# Reading a nanobody interface on a YfiR family protein

## The target and its site

The target is a YfiR family protein from a Campylobacterota bacterium, and the sequence here may be only one domain of it. The binder is a nanobody, a single antibody domain that grips mainly through three loops: CDR1, CDR2 and CDR3. Both chains are numbered sequentially from their first residue.

Target sequence: MRKILFSLILTVQVLAFDTPTAAKIFNKIFNEMSMQTPIRVYCINAKYQKVIQLAKDLKLEKNVTFADIVLVDALSEIPKGKHPIIFTTNLSVFRKNTHAIGAFYWEHGRPKIVFLQSRLQKHNITLSKSFQRYIVKELP

Starting binder: DVQLVESGGGLVQPGGSLRLSCAASESISDSDYMAWYRQGPGEQRELVAVILPFDFTTYADSVKGRFTISRDNAKNMVYLLMSNLRPEDTAVYYCNRPGEKPWGQGTQVTVSS

The two are predicted to dock like this:
Amino acid sequence: MRKILFSLILTVQVLAFDTPTAAKIFNKIFNEMSMQTPIRVYCINAKYQKVIQLAKDLKLEKNVTFADIVLVDALSEIPKGKHPIIFTTNLSVFRKNTHAIGAFYWEHGRPKIVFLQSRLQKHNITLSKSFQRYIVKELP
Amino acid sequence: DVQLVESGGGLVQPGGSLRLSCAASESISDSDYMAWYRQGPGEQRELVAVILPFDFTTYADSVKGRFTISRDNAKNMVYLLMSNLRPEDTAVYYCNRPGEKPWGQGTQVTVSS
């Protein structure tokens, strides 16, 4: 009997990885966006704040003015004033907000990573060569 | 549904090694979440190893340091390298995506002297 098995019992399509594993994943994603480390991430979502704090090259930024990127899981988490580009864990945010340049979301038990080409171009974001495969021309 | 076929099982002595293979009928991208499970006689199926986006991995405590999950997306293959095998590793091993059905036939691993 393992504490990991408790996580399996709670596995639904929308459940993310444990916090340390999620930290490695988001660390990788943001590093592939050609930003300088530490990458300053504004995020009000308590779960993802913990993820950012464990990530090697990310730093939680409490003042959106100084952030390089905003991480949101819901439309309500988007800062109301001026803010930098958004990366989201919510497909609806990706579809509805033109500052959401990319997303990491679950679809039928599969994790998906996407970036919208037009939004990358508009915001002058260059992805690494290995991440080019995640660029889409149209919203999913 | 994706078809997953396990192979590579067999009879092995304690301390031995085996490499299990899982062939997928369609592409398993590097963002996919793939896992190995096992079910011993009279036991419930348990999670053994998971390969995560960007080939990050996690393991059940009972197999850490002995088992290695990997994949080859070009070949649509997932692997489980098992080393320093113990009698308690005897089980039918299955690969799957978490939350997906149906299960394949599995591949039998028997660790016995």
């Amino acid at each position: 009997m393992r504490k990991i098995l408790f996580s399996l019992i709670l596995t639904v399509q929308v459940l993310a990885f444990d916090t340390p594993t999620a930290a490695k994943i988001f660390n990788k994603i943001f590093n592939e966006m050609s930003m300088q480390t530490p990458i300053r991430v504004y995020c009000i979502n308590a779960k993802y704040q913990k993820v950012i704090q464990l990530a090697k090259d990310l730093k939680l930024e409490k003042n959106v003015t100084f952030a390089d990127i905003v991480l949101v899981d819901a439309l309500s988490e988007i800062p109301k004033g001026k803010h930098p580009i958004i990366f989201t864990t919510n497909l609806s945010v990706f579809r509805k907000n033109t500052h959401a340049i990319g997303a990491f979301y679950w679809e039928h038990g599969r994790p998906k990573i996407v970036f919208l080409q037009s939004r990358l171009q508009k915001h002058n974001i260059t992805l690494s060569k290995s991440f080019q495969r995640y660029i889409v021309k149209e919203l999913p | 549904d994706v078809q997953l076929v396990e192979s590579g099982g067999g009879l092995v002595q304690p301390g031995g090694s085996l490499r299990l293979s899982c062939a997928a009928s369609e592409s398993i991208s590097d963002s996919d979440y793939m896992a190995w499970y096992r079910q011993g006689p009279g036991e419930q199926r348990e999670l053994v190893a998971v390969i995560l986006p960007f080939d990050f991995t996690t393991y059940a405590d009972s197999v850490k340091g002995r088992f290695t999950i990997s994949r080859d997306n070009a070949k649509n293959m997932v692997y489980l390298l098992m080393s320093n095998l113990r009698p308690e590793d005897t089980a039918v091993y299955y690969c799957n995506r978490p939350g997906e059905k149906p299960w394949g036939q599995g591949t039998q691993v028997t660790v016995s002297s």

The site joins helices to strands. Its greasy part includes the target's F17, I25, I29, F104, P111, I113, F131 and Y134, while K24, K28, R110, K112 and R133 add positive charge. In the starting design, the binder's F54 sits among I25's neighbors K28 and I29 and reaches I113, F131 and Y134. D30 and E26 pair with R133 and R110.

Structures and binding effects alike are computed predictions here, not measurements. Each variant is compared with the reference, the best design so far, which is at first the starting design.

## CDR1, CDR2 and the arginine of CDR3

Is S31→R/D32→E/L52→I worth it for the binder? S31 and D32 in CDR1 only graze the target, at P111 and, for D32, also R110. L52 in CDR2 packs against F17 and T21. Probably not; binding is predicted to fall, and the reference stays. The model finds no reliable placement for this variant, so its new contacts can't be read, nor can the blame be divided among the three mutations.

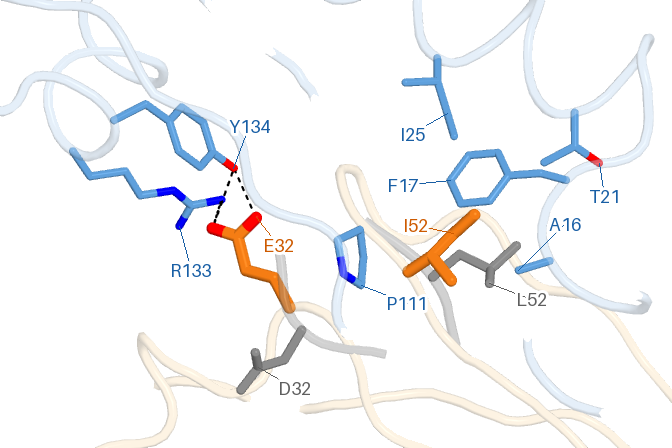
L52→I and D32→E, with the old side chains gray, the new ones orange and target residues such as F17, T21, P111 and R133 blue. Each close-up shows one of several predicted models, with close polar atoms joined by dashes; the text counts only contacts that most of the models share.

Would you expect T58→Y to help this binder engage the target? T58, in CDR2, has no steady contact. No, engagement seems unaffected in the prediction, so T58 stays. Y58 only grazes D18 and T21. The binder also shifts, bringing S31 against I113 and P98 against L15, but the larger aromatic ring itself seems to find little to hold.

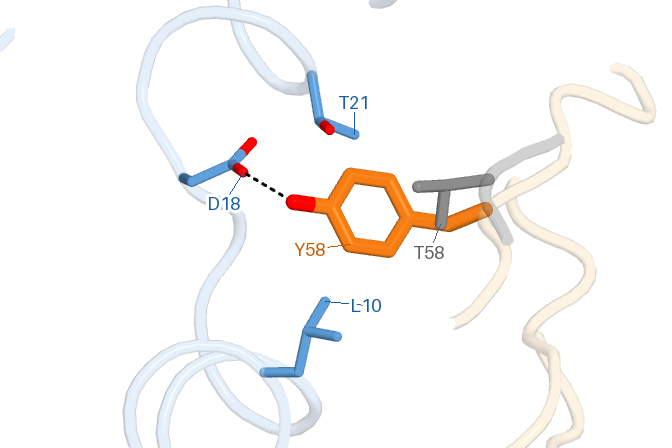
T58→Y near the target's L10, D18 and T21.

How does D30→F alter the interaction between binder and target? D30 in CDR1 forms a salt bridge with R133, which an uncharged ring can't keep. Even so, the interaction is predicted to be about unaltered, and D30 remains in the reference. F30 finds no steady partner and L52 lets go of F17, but E100 in CDR3 now packs against R110, which may offset part of the loss.

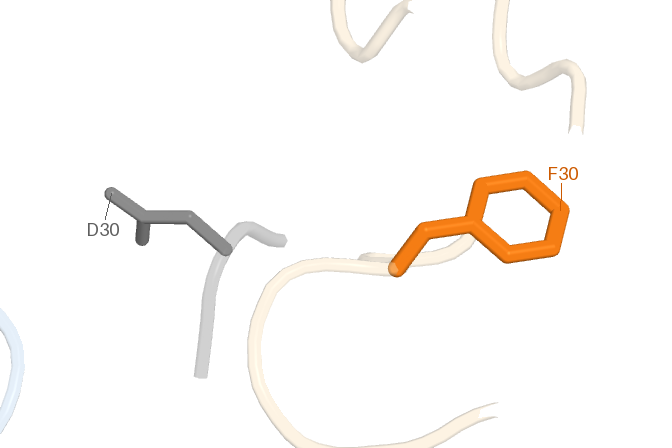
D30→F, with the old binder laid onto the new pose.

What does R97→D do to binding? R97, in CDR3, packs along the target's R110 despite their like charges, so an acid looks attractive on paper. The prediction is that it impairs binding, and R97 is kept. No dependable pose emerges for D97, so the contacts don't explain why the apparent charge improvement fails to help.

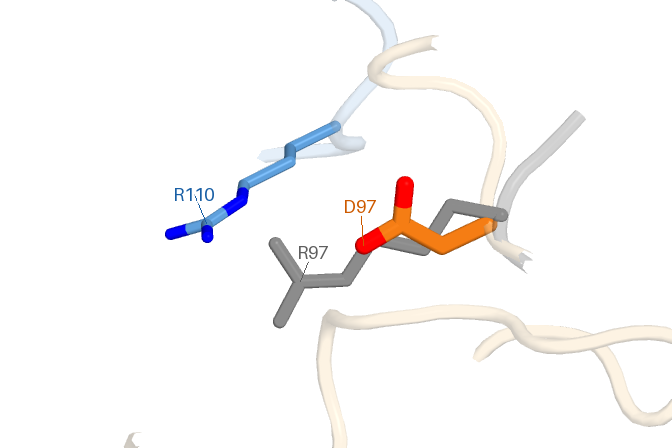
R97→D beside the target's R110, with the variant laid onto the earlier design's pose.

## Around P111 and R110

Is S31→T worth considering? The two side chains differ by one methyl group, and S31 only grazes P111. Yes: a large gain in binding is predicted, and T31 enters the reference. Its side chain hydrogen-bonds to the backbone of P111 and packs on I113. Elsewhere, S27's backbone bonds to R110 and D30 packs on Y134. The extra methyl probably suits this partly greasy spot while the hydroxyl still serves as a polar partner.

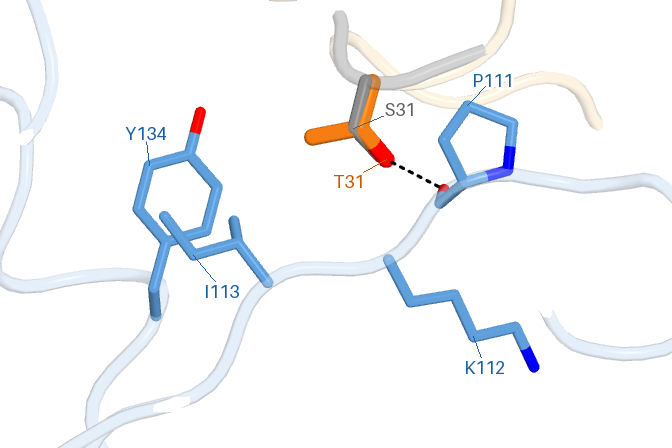
S31→T near the target's P111, K112, I113 and Y134.

With T31 in place, would you expect S29→G to help the binder engage? S29, also in CDR1, just grazes R110. No, it is predicted to hinder engagement, so S29 stays. G29 grazes R110 much as before. Y33 and P98 gain contact with L15, but L52 loses F17. Glycine's added flexibility may unsettle the loop, though the contacts alone don't settle the matter.

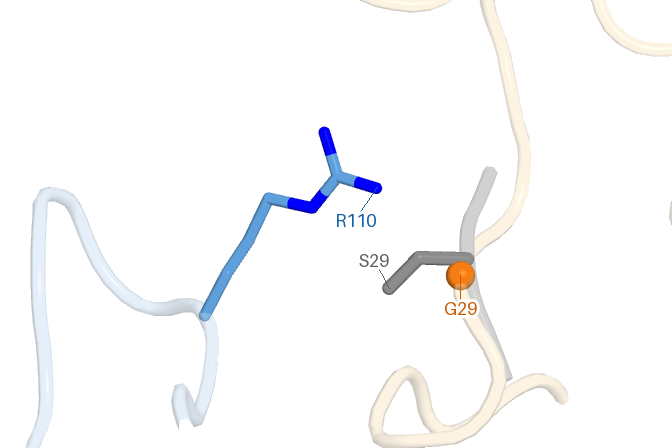
S29→G near the target's R110.

How does P53→I change the interaction? In the current reference, P53 of CDR2 packs against F17, I25 and F104. The interaction is predicted to be diminished, and P53 is retained. I53 still meets I25 and F104 but not F17; L52 also leaves F17, and F54 leaves I113. The likely cost is this loosening of neighboring greasy contacts.

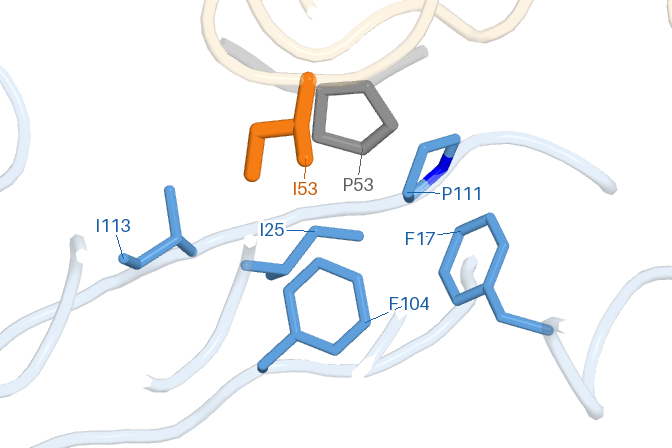
P53→I among the target's F17, I25, F104, P111 and I113.

What does S27→D do to binding? S27 in CDR1 uses its backbone to hydrogen-bond with R110, and the mutation brings a negative charge near that positive residue. Binding is predicted to stay about the same, so the reference keeps S27. The backbone bond gives way to a marginal contact; any benefit from the new charge may simply balance that loss.

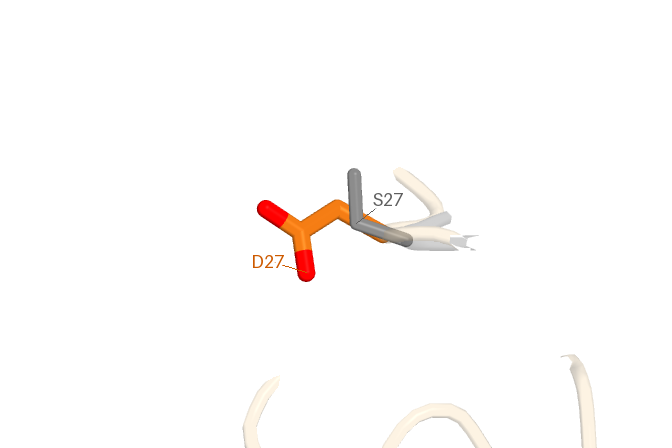
S27→D in the binder's CDR1.

Is D32→Q worth it? D32 now forms a salt bridge with R110, and glutamine is polar but neutral. Probably not: a large drop in binding is predicted, and D32 stays. Q32 merely grazes R110. E100 takes up a salt bridge there, yet S27 and T31 lose their hydrogen bonds and P53 leaves I25. Losing the charge at position 32 probably disturbs more than E100 can restore.

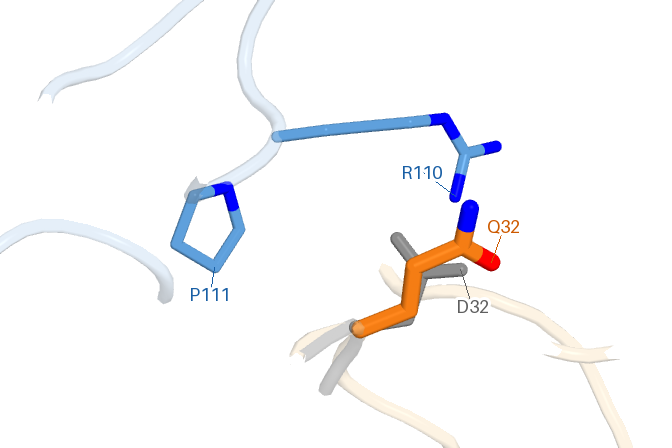
D32→Q near the target's R110 and P111.

## Across CDR1 and CDR2

Would you expect S29→L/T31→R/F56→P to help the binder engage? S29 grazes R110, T31 bonds to the backbone of P111 and packs on I113, and F56 in CDR2 packs on K24, I25 and K28. No, engagement is predicted to suffer badly, and the reference is unchanged. L29 has no steady contact, R31 only grazes P111 and R133, and P56 touches T21, K24 and I25. New contacts from D30, P98 and E100 don't make up the difference. Arginine near R133 may be unwelcome, but the three mutations can't be separated.

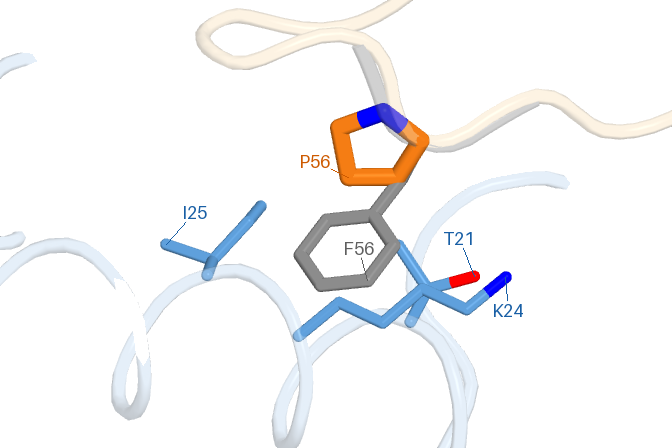
F56→P near the target's T21, K24 and I25, with the old binder laid onto the new pose.

How does P53→L alter the interaction? P53 packs on F17, I25 and F104, and leucine offers a longer greasy side chain. The interaction is predicted to weaken, so proline remains. L53 actually keeps all three contacts and adds P111 and I113, while E100 pairs with R110. But S27 loses its bond to R110 and Y33 leaves F17, so the local gain may come at the expense of the surrounding fit.

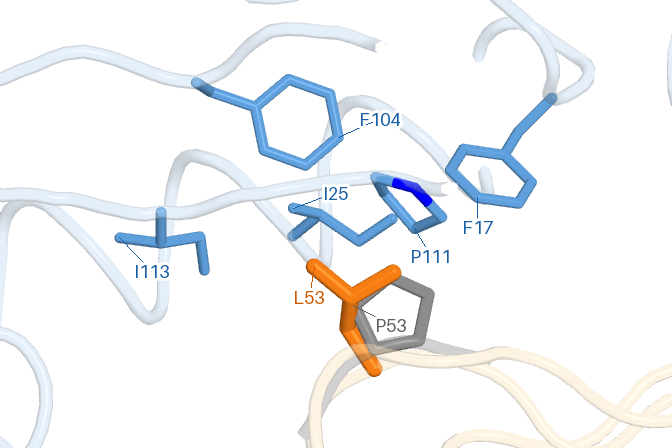
P53→L among the target's F17, I25, F104, P111 and I113.

What does L52→K/F54→R/R97→I do to binding? L52 packs on F17 and T21; F54 fills the space among I25, K28, I29, I113, F131 and Y134; R97 lies along R110. Binding is predicted to be strongly impaired, and all three original residues stay. There is no trustworthy pose to inspect. Putting positive charge into a greasy area that also holds K28 is a plausible problem, but no single mutation can be blamed.

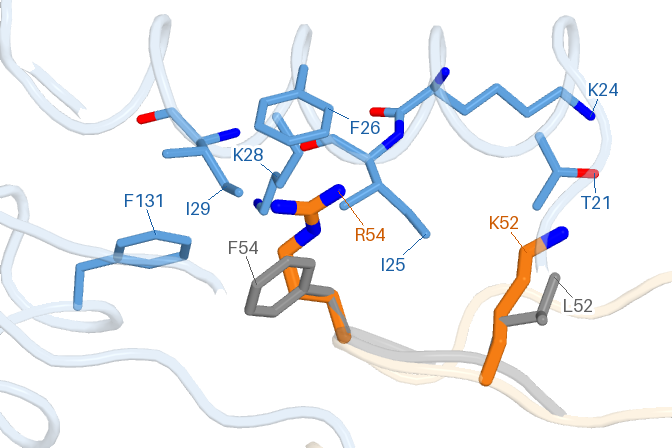
L52→K and F54→R near target residues including T21, K28, I29 and F131, with the variant laid onto the earlier design's pose.

Is T31→Q worth trying? T31's side chain bonds to the backbone of P111 and packs on I113. Probably not; a large fall in binding is predicted, and T31 stays. Q31 looks busy, packing on K112, I113 and Y134 and bonding to the backbone of I113. Yet S27 loses R110, and both Y33 and L52 lose F17. The longer side chain probably displaces more than it gains.

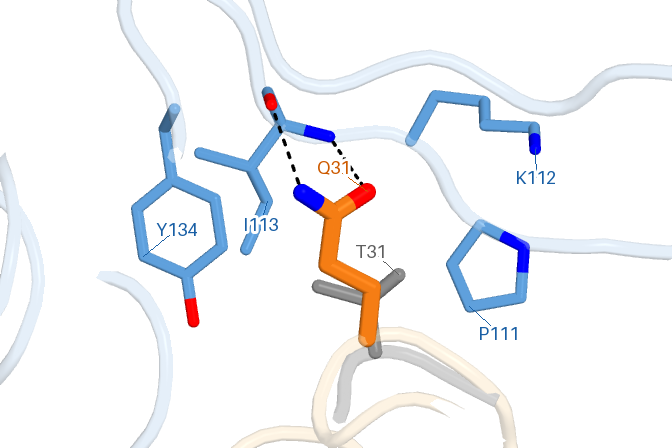
T31→Q near the target's P111, K112, I113 and Y134.

## From Y33 to the edge of CDR2

Would you expect Y33→D to help? Y33 in CDR1 packs on A16, F17, W106 and P111. No, it is predicted to hinder engagement severely, and Y33 is kept. The variant has no dependable pose, but a small charged side chain is a poor substitute for an aromatic ring in such greasy surroundings.

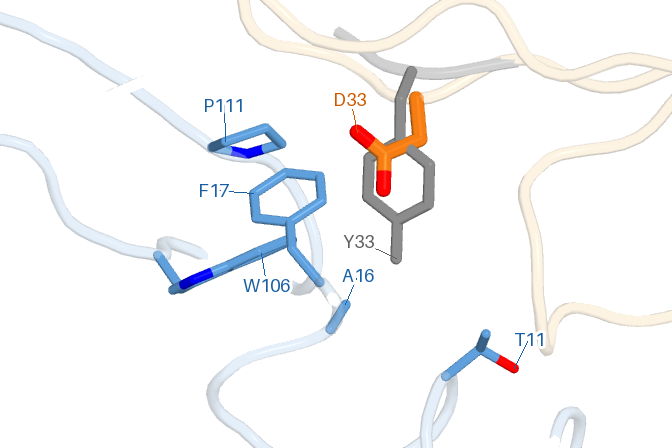
Y33→D near the target's A16, F17, W106 and P111, with the variant laid onto the earlier design's pose.

How does S29→K affect the interaction? S29 grazes R110, and lysine brings a second positive charge. The interaction is predicted to be diminished, leaving S29 in the reference. K29 has no steady contact, and L52 loses F17. Repulsion from R110 is a likely contributor.

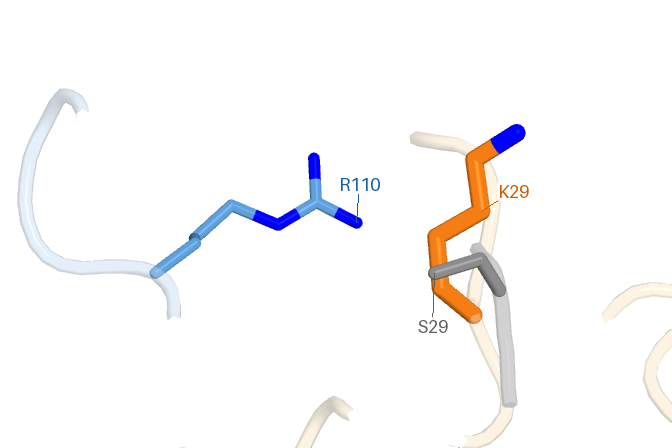
S29→K near the target's R110.

What does Y33→P/P53→I/G99→I do to binding? Y33 packs on A16, F17, W106 and P111; P53 packs on F17, I25 and F104; G99 in CDR3 has no steady contact. Together the mutations are predicted to enhance binding, and all three enter the reference. P33 packs on V12 and P111, I53 on I25 and F104, and I99 on G109. E100 also forms a salt bridge with R110, although S27 loses its bond there and F54 leaves I113. The added greasy contact at I99 may help, but the credit can't be assigned to any one change.

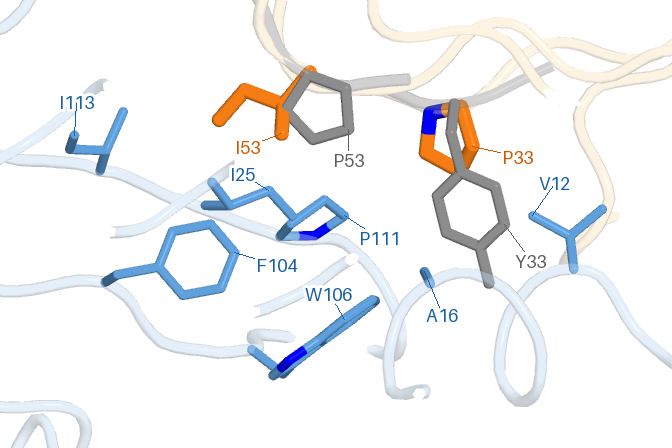
Y33→P and P53→I near target residues including V12, I25, F104, W106 and P111.

Is T58→Y worth it on this new reference? T58 now grazes L15. Probably, yes: a gain in binding is predicted, and Y58 is carried forward. It hydrogen-bonds to T21, while P33 and P98 lose V12. The new polar contact plausibly outweighs those losses, and the shifted background may explain why the same mutation made little difference earlier.

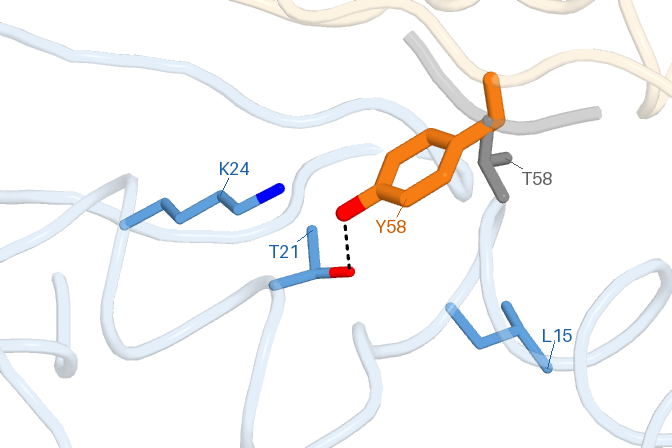
T58→Y near the target's L15, T21 and K24.

This last variant is the overall best, with predicted binding far stronger than the starting design's. It carries S31→T, Y33→P, P53→I, G99→I and T58→Y.

Final binder: DVQLVESGGGLVQPGGSLRLSCAASESISDTDPMAWYRQGPGEQRELVAVILIFDFTYYADSVKGRFTISRDNAKNMVYLLMSNLRPEDTAVYYCNRPIEKPWGQGTQVTVSS

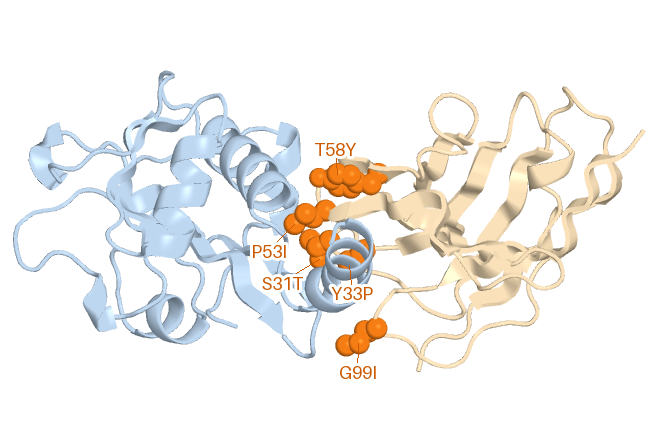
The whole final complex, with the target pale blue, the binder pale orange and the side chains that differ from the start shown as orange spheres.

## What this target wants from a binder

The predictions favor a greasy CDR2 center: F54 among I25, K28, I29, F131 and Y134, with L52 on F17 and F56 on K24 and I25. Variants that change these residues fare worse, but always in company, so their individual weights remain uncertain.

At position 31, they favor a small side chain with both a hydroxyl and a methyl. Threonine outdoes serine, while glutamine loses heavily despite making more contacts of its own. S29 is best left small and polar: glycine and lysine both lower predicted binding.

Negative charge suits the R110 and R133 side of the site. D32 matters in the earlier reference, and E100 pairs with R110 in the final design. D30 pairs with R133 there too, though replacing it in the starting design changes little. More negative charge isn't automatically better, as R97→D shows, so R97 is worth keeping even though the reason is unclear.

Positions 33, 53 and 58 depend on their surroundings. Aspartate at 33 is strongly disfavored, while proline is accepted alongside I53 and I99. Isoleucine at 53 is unfavorable alone but acceptable in that trio. Y58 helps only in the later background, where it reaches T21. Above all, avoid judging a mutation by its own contacts: several variants gain touches locally while the predicted interface loosens elsewhere.